Our starting design was a nanobody that lay with its CDR3 loop along a strand of an archaeal target, the halobacterial output domain-containing protein.

The target sequence was: MSQHQDNELEKTPGYTTETELVRRYDRPVKVSDAVTSTVTEAIDQWSELSTSPPLWEFVDADKLDGLFKTKANDDSTFRPSVEFNFQGCRVVVLYGPSIRVIIDRYP

The nanobody began as: QVQLVESGGGLVQAGGSLRLSCGASGTSQRFDSMGWYRQASGKQRELVASIDNSGSTTYADSVKGRFTISRDNAKNTVYLQMNSLKPEDTAVYYCKASRKDGSLRIHYWGQGTQVTVSS

The two are predicted to dock like this:
């Protein structure tokens, strides 16, 4: 999978490779909860990652959730995506009929 | 609500020119980068050109020397001048704009405009 996904991956199931961890979450679910779950799995999978410092000291969970709370049902054919860095990994959120969280280990 | 709207697509003969525009509405915030991607039928979306706040540009090899990206920050608008068009340039062209908000980087996309280059 490419390093930066701007396309929708709505029907692609979750997967894990040596360099990428992808999870899909059916709505309704808070984006911050989806991110927490996916990051927790990455911490379990990749030894350079840890729970310290905590994810939400880097990223404002309320701001993240606020970006998406009103937009999924609009007539837009394209959905914004968001990315941030966590402990050297790139975390990408694709918001659509389902939420996809992609963690790129070596961005 | 931020919306990006592309315009300027259409049908053109090979060797011709088109100028694409993409305006942003729903925000007074300036984007730290803007760009154009394209997707031909059955293919993956690919970067065509991008431009950042400093005016630094990046182009796909296939369009260098033929396409020129520019932006008007006061209007939150990005342009793509496409010269010497080839049938291989036929695609839907999408505008992308990105901004930072604290630790987050947010990417917005337009709906796309069709460019068709006939031989």
């Amino acid at each position: 999978m490419s390093q930066h996904q701007d396309n929708e991956l709505e029907k692609t199931p979750g997967y894990t490779t040596e360099t990428e961890l992808v999870r899909r979450y059916d709505r309704p679910v808070k984006v911050s909860d989806a991110v927490t779950s996916t990051v927790t799995e990455a911490i379990d999978q990749w030894s350079e990652l840890s729970t310290s410092p905590p994810l939400w000291e880097f990223v404002d969970a309320d701001k993240l959730d606020g970006l998406f709370k009103t937009k999924a049902n609009d007539d837009s054919t394209f959905r914004p995506s968001v990315e941030f860095n966590f402990q050297g990994c790139r975390v990408v959120v694709l918001y659509g009929p389902s939420i996809r969280v992609i963690i790129d280990r070596y961005p | 609500q931020v919306q990006l709207v592309e315009s300027g697509g259409g049908l053109v003969q090979a060797g011709g020119s088109l100028r694409l525009s993409c305006g942003a509405s729903g925000t007074s915030q300036r984007f730290d980068s803007m760009g154009w991607y394209r997707q031909a039928s059955g293919k993956q979306r690919e970067l065509v050109a991008s431009i950042d706040n400093s005016g630094s540009t990046t182009y796909a090899d296939s369009v260098k020397g033929r396409f020129t990206i520019s932006r008007d920050n006061a209007k939150n608008t990005v342009y793509l001048q496409m010269n010497s068009l080839k049938p291989e340039d036929t695609a839907v062209y999408y505008c992308k704009a990105s901004r930072k908000d604290g630790s987050l980087r947010i990417h917005y996309w337009g709906q796309g405009t069709q460019v068709t280059v006939s031989s």

Every structure here was predicted, and every effect on binding was calculated from those models rather than measured. Numbering is sequential along each chain.

Binder R105 and H107 paired backbone to backbone with target E83 and S81, and both also touched E83, with H107 hydrogen-bonding to it. Binder L104 nestled among target K63, L64, V82 and F84, while I106 rested on target L67 and V82. Around them, binder D101 formed a salt bridge with target K63, S103 hydrogen-bonded to the backbone of target F58, and Y108 leaned on target P80.

## Mutant 1: R105M

We begin with R105M, which the calculation neither favored nor disfavored. Methionine kept both the backbone bond and the packing with target E83, suggesting that arginine's charge added little. The starting design remained the running best.

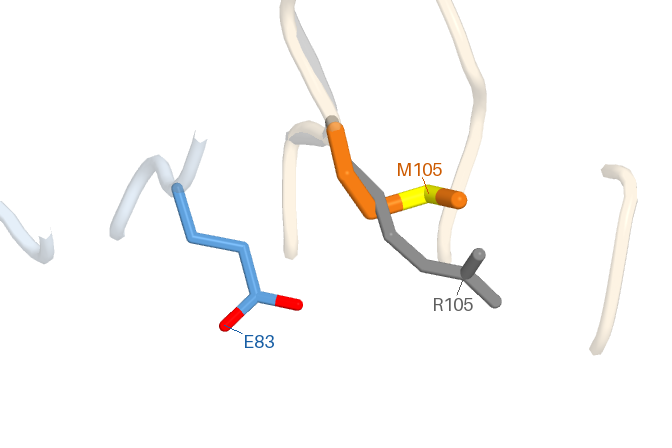
R105M beside target E83, with the old side chain gray, the new one orange and target residues blue. Each close-up shows one of several predicted models, with close polar atoms joined by dashes; a bond that most other predictions lack is treated as absent in the text.

## Mutant 2: D101Y, R105Y, I106M

Together, D101Y, R105Y and I106M were strongly disfavored. Binder M106 reached further, adding target F68 and P80, but Y101 traded the salt bridge for contact with target L67, and Y105 stopped packing against target E83. The lost charge pair may have outweighed the new contacts.

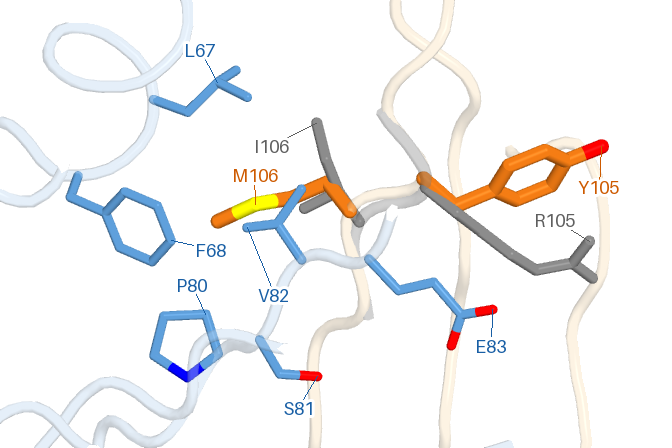
I106M and R105Y with target L67, F68 and P80 through E83.

## Mutant 3: R105V

R105V left the calculation essentially unchanged. Valine lost the packing against target E83 but kept the backbone bond, so the main chain seemed to matter more here.

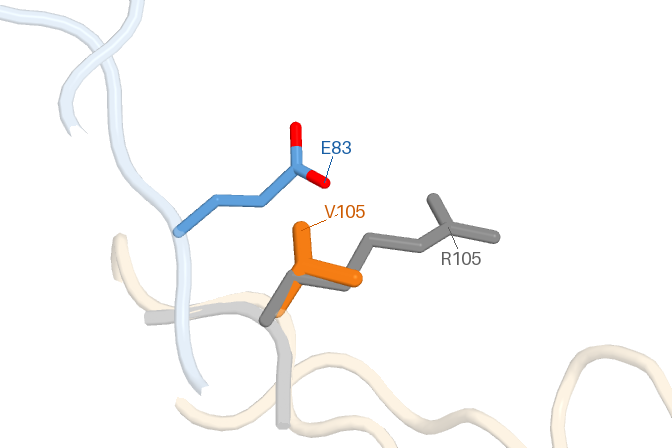
R105V beside target E83.

## Mutant 4: H107E

The calculation disfavored H107E. The backbone bond to target S81 survived, but histidine's hydrogen bond to target E83 gave way to two neighboring negative charges, which probably repelled each other.

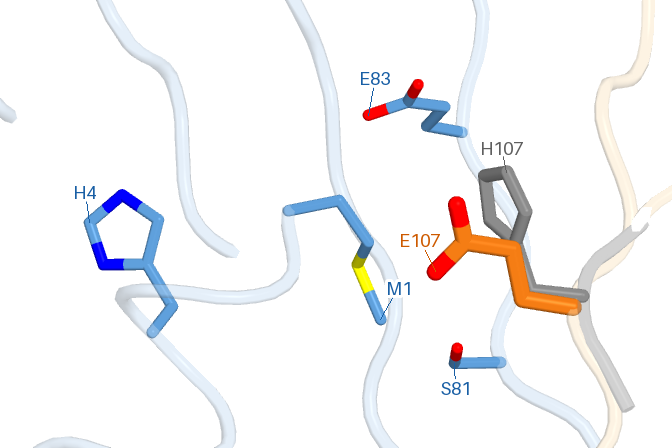
H107E with target M1, H4, S81 and E83.

## Mutant 5: S103Y, R105Y, H107Q

The combination of S103Y, R105Y and H107Q was disfavored. Binder Q107 hydrogen-bonded to target S81 and E83 but lacked histidine's packing, and Y103 touched target F58 without serine's hydrogen bond. Binder Y105 kept the old contacts. We could not assign the cost to one mutation.

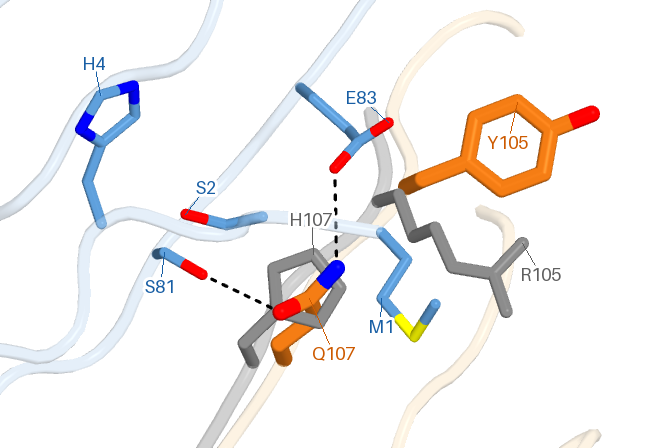
H107Q and R105Y near target S81, E83 and N-terminal residues.

## Mutant 6: I106Q

I106Q was favored by the calculation and became the running best. Glutamine still lay against target L67 and V82, but the nanobody shifted. Binder L104 left target V82, while the framework engaged: its Q39 hydrogen-bonded to target Q5, its R45 met target F78, and its Y94 met target T77. The benefit plausibly came from this broader footprint.

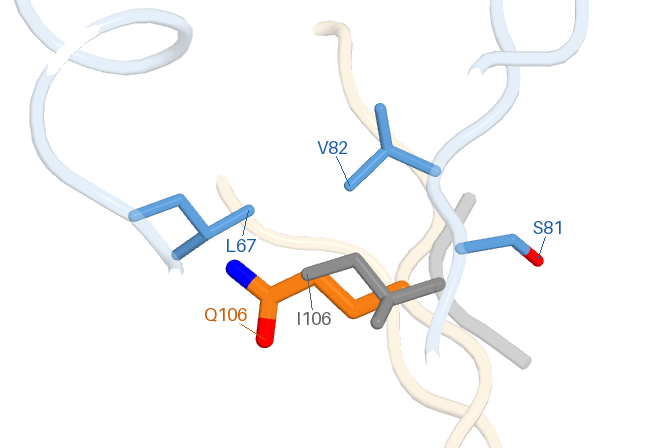
I106Q with target L67, S81 and V82.

## Mutant 7: D101E, Q106R, H107T

On that background, D101E, Q106R and H107T were heavily disfavored. The model could not place the nanobody reliably. Positions facing target K63, L67 and E83 had all changed at once, leaving the cause unresolved.

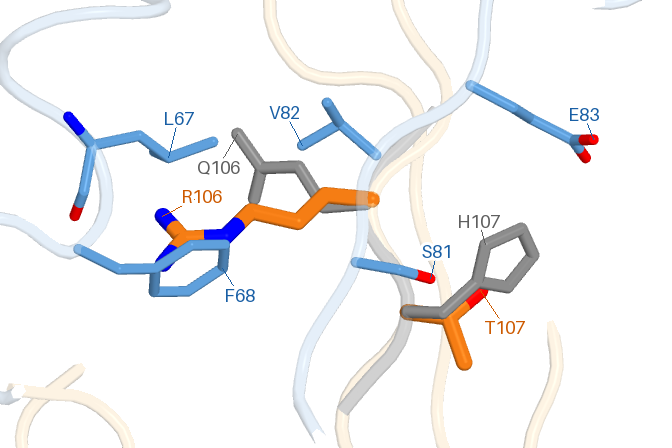
H107T and Q106R laid onto the earlier pose, near target L67, F68 and S81 through E83.

## Mutant 8: L104S, R105Y, Q106G

Next came L104S, R105Y and Q106G, which the calculation strongly disfavored. No dependable pose emerged. Serine and glycine presumably left too little side chain to cover target L64, L67 and F84.

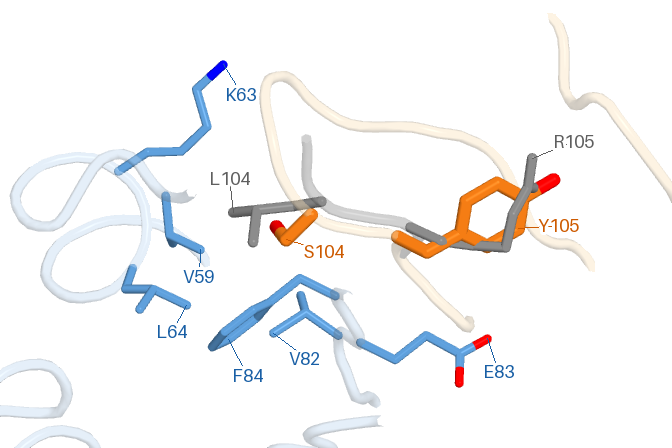
L104S and R105Y overlaid on the earlier pose, with target V59, K63, L64 and V82 through F84.

## Mutant 9: S103P, L104Y, R105I

S103P, L104Y and R105I were favored, and all three joined Q106 in the running best. Binder P103 exchanged the bond to target F58 for packing on V59. Binder Y104 kept leucine's contacts, reached target V82 and hydrogen-bonded to the backbone of target D60, while I105 preserved the contacts with target E83. The group appeared to fit this largely nonpolar surface better, though no member could claim the credit alone.

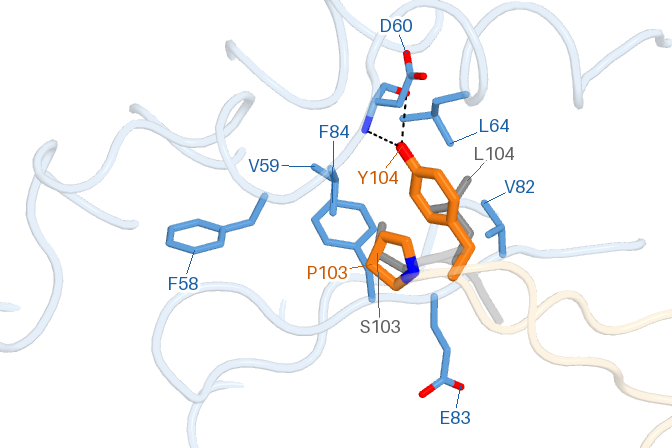
L104Y and S103P with target F58 through D60, L64 and V82 through F84.

## Mutant 10: D101F

D101F was strongly disfavored. Phenylalanine touched target K63 and L67 but could not form the salt bridge, and binder Y104 lost its own contact with K63. This single mutation argued that nonpolar contact was a poor substitute for the charge pair.

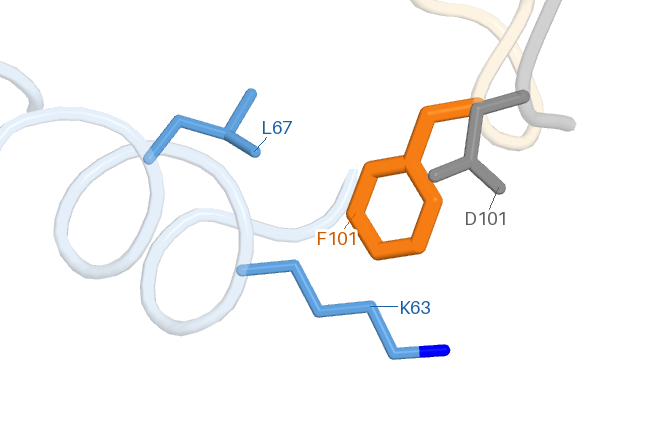
D101F beside target K63 and L67.

## Mutant 11: Y104N

The calculation sharply disfavored Y104N and gave no trustworthy placement. Small, polar asparagine probably could not fill the space the ring had occupied between target L64, V82 and F84.

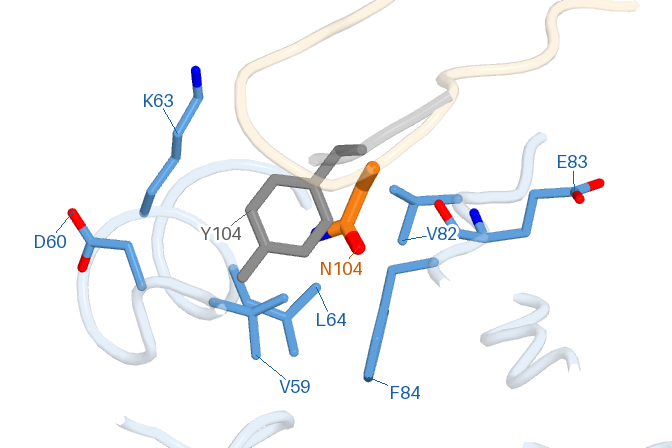
Y104N laid onto the earlier pose, among target residues including L64, V82 and F84.

## Mutant 12: D101S, Y104K, Q106K

With D101S, Y104K and Q106K, the design was strongly disfavored, and its pose was uncertain. Removing the partner of target K63 while bringing two lysines toward that positive charge and its nonpolar neighbors was a likely mismatch.

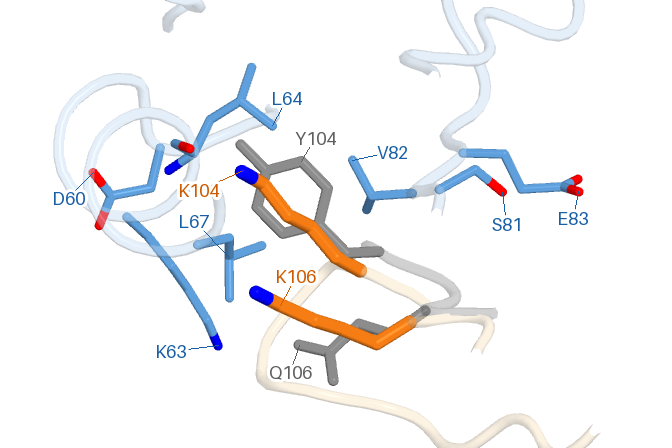
Y104K and Q106K overlaid on the earlier pose, near target K63, L64, L67 and V82.

## Mutant 13: H107T

On its own, H107T was disfavored. Threonine held the backbone bond to target S81 but neither bonded to nor packed against E83, perhaps for lack of reach. Binder Q39, P103 and Y104 also lost contacts.

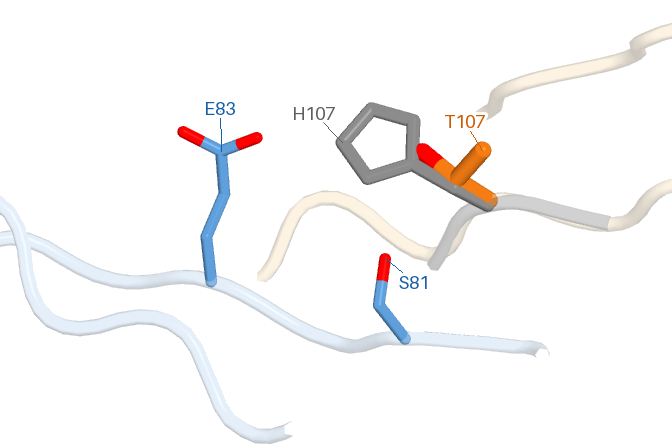
H107T beside target S81 and E83.

## Mutant 14: Y104F, Q106P, H107R

Y104F, Q106P and H107R together were heavily disfavored, even though binder R107 gained a salt bridge with target E83. The pose moved, binder F104 lacked the bond to target D60, and P106 only grazed the target around L67 and V82. Proline may have strained the paired strand, but its effect was not isolated.

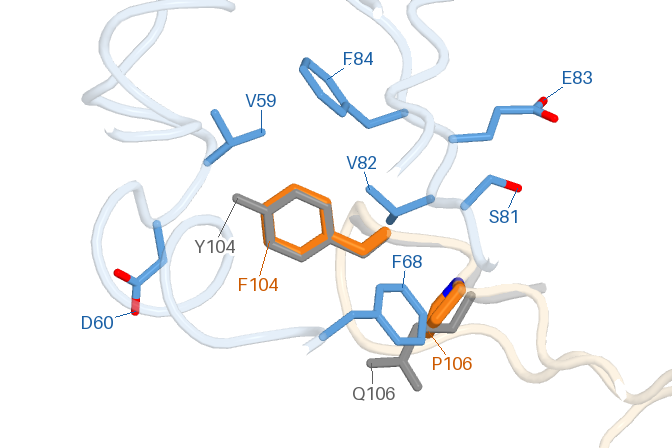
Y104F and Q106P with target V59, D60, F68 and S81 through F84.

## Mutant 15: Q106I

Q106I restored the original residue, and the calculation disfavored it. Isoleucine touched target V82, which glutamine by now did not, but the pose shifted and the framework lost its contacts with target Q5 and T77. Again, this position seemed to act through the seating of the whole nanobody.

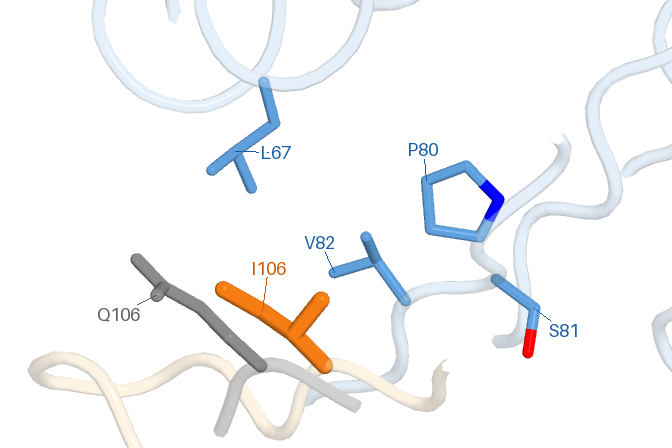
Q106I with target L67 and P80 through V82.

## Mutant 16: D101N, Y104E, Y108E

The mutant carrying D101N, Y104E and Y108E was strongly disfavored and yielded no reliable complex. Binder Y108 had no consistent contact in the running best, so the likelier causes were neutralizing D101 and putting a charge at position 104.

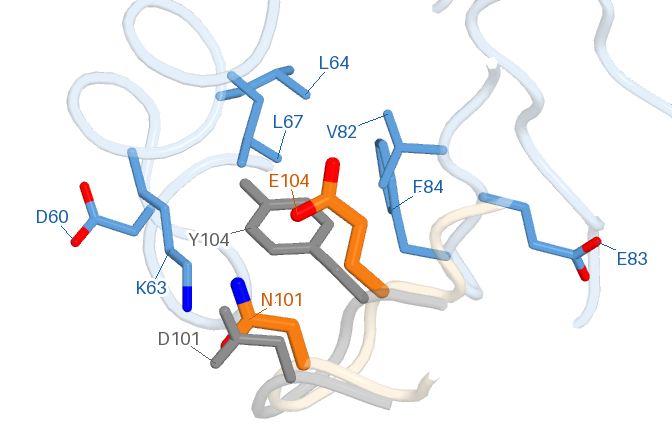
Y104E and D101N laid onto the earlier pose, near target D60, K63, L64, L67 and F84.

## Mutant 17: Y104K, I105Y, Y108F

Combining Y104K, I105Y and Y108F was strongly disfavored too, with the placement left in doubt. Lysine facing target L64, V82 and F84 was the natural suspect, although the other mutations may have contributed.

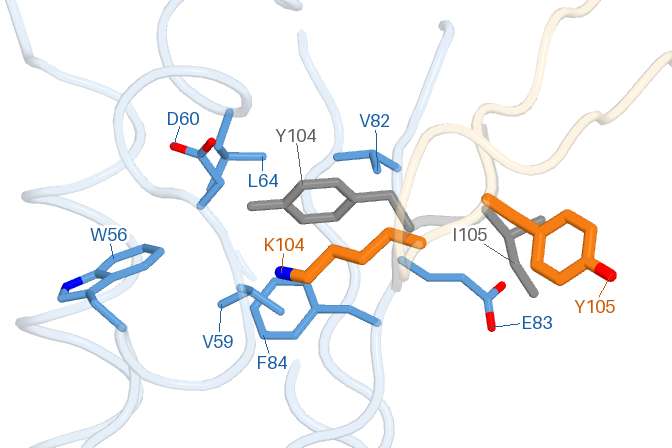
Y104K and I105Y overlaid on the earlier pose, near target W56, V59, L64 and V82 through F84.

## Mutant 18: Y104L

Y104L came out about even in the calculation, so tyrosine stayed. Leucine gave up target V59, D60 and K63 but held L64, V82 and F84, and binder Y94 gained a hydrogen bond to target T77. Tyrosine's extra contacts therefore looked dispensable, and unlikely to explain the gain in mutant 9 alone.

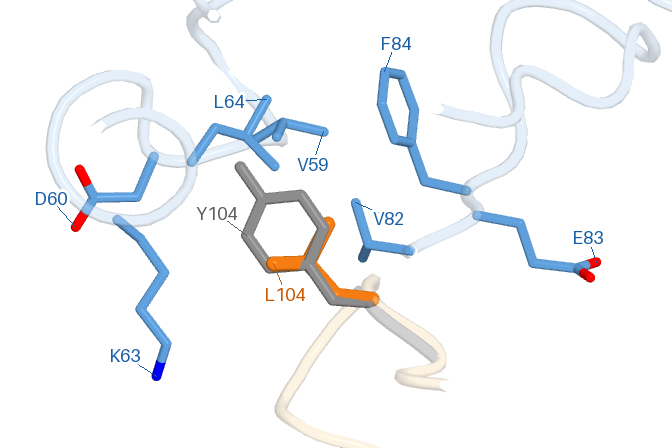
Y104L with target V59, D60, K63, L64 and V82 through F84.

## The design and its lessons

The overall best was mutant 9, carrying S103P, L104Y, R105I and I106Q. The calculation strongly favored it over the start, and its interface was confidently predicted.

Its sequence was: QVQLVESGGGLVQAGGSLRLSCGASGTSQRFDSMGWYRQASGKQRELVASIDNSGSTTYADSVKGRFTISRDNAKNTVYLQMNSLKPEDTAVYYCKASRKDGPYIQHYWGQGTQVTVSS

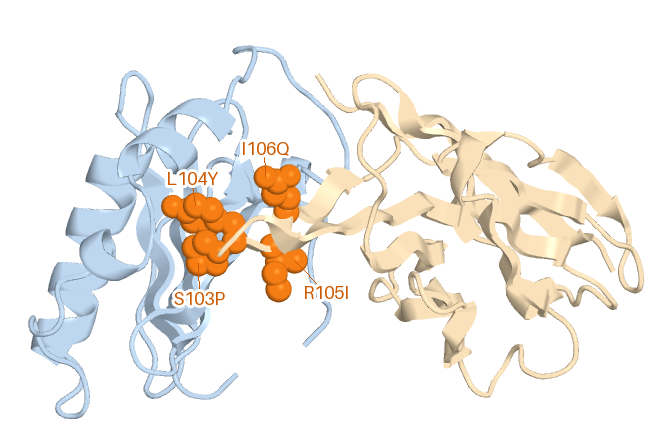
The final complex, with the target pale blue, the binder pale orange and the mutated side chains as orange spheres.

So what did this target want? The predictions favored a CDR3 backbone paired with target S81 and E83, supported by aspartate at binder 101 for target K63, tyrosine or leucine at 104 for target L64, V82 and F84, and histidine at 107 for target E83. They preferred glutamine to isoleucine at binder 106, apparently because it helped seat the framework against target Q5, T77 and F78. Binder 105 tolerated several side chains, while proline at 103 was favored only as part of a group.

The predictions argued against trading the binder's salt bridge at 101 for an aromatic ring, placing small polar or charged residues at 104, and using glutamate or threonine at 107.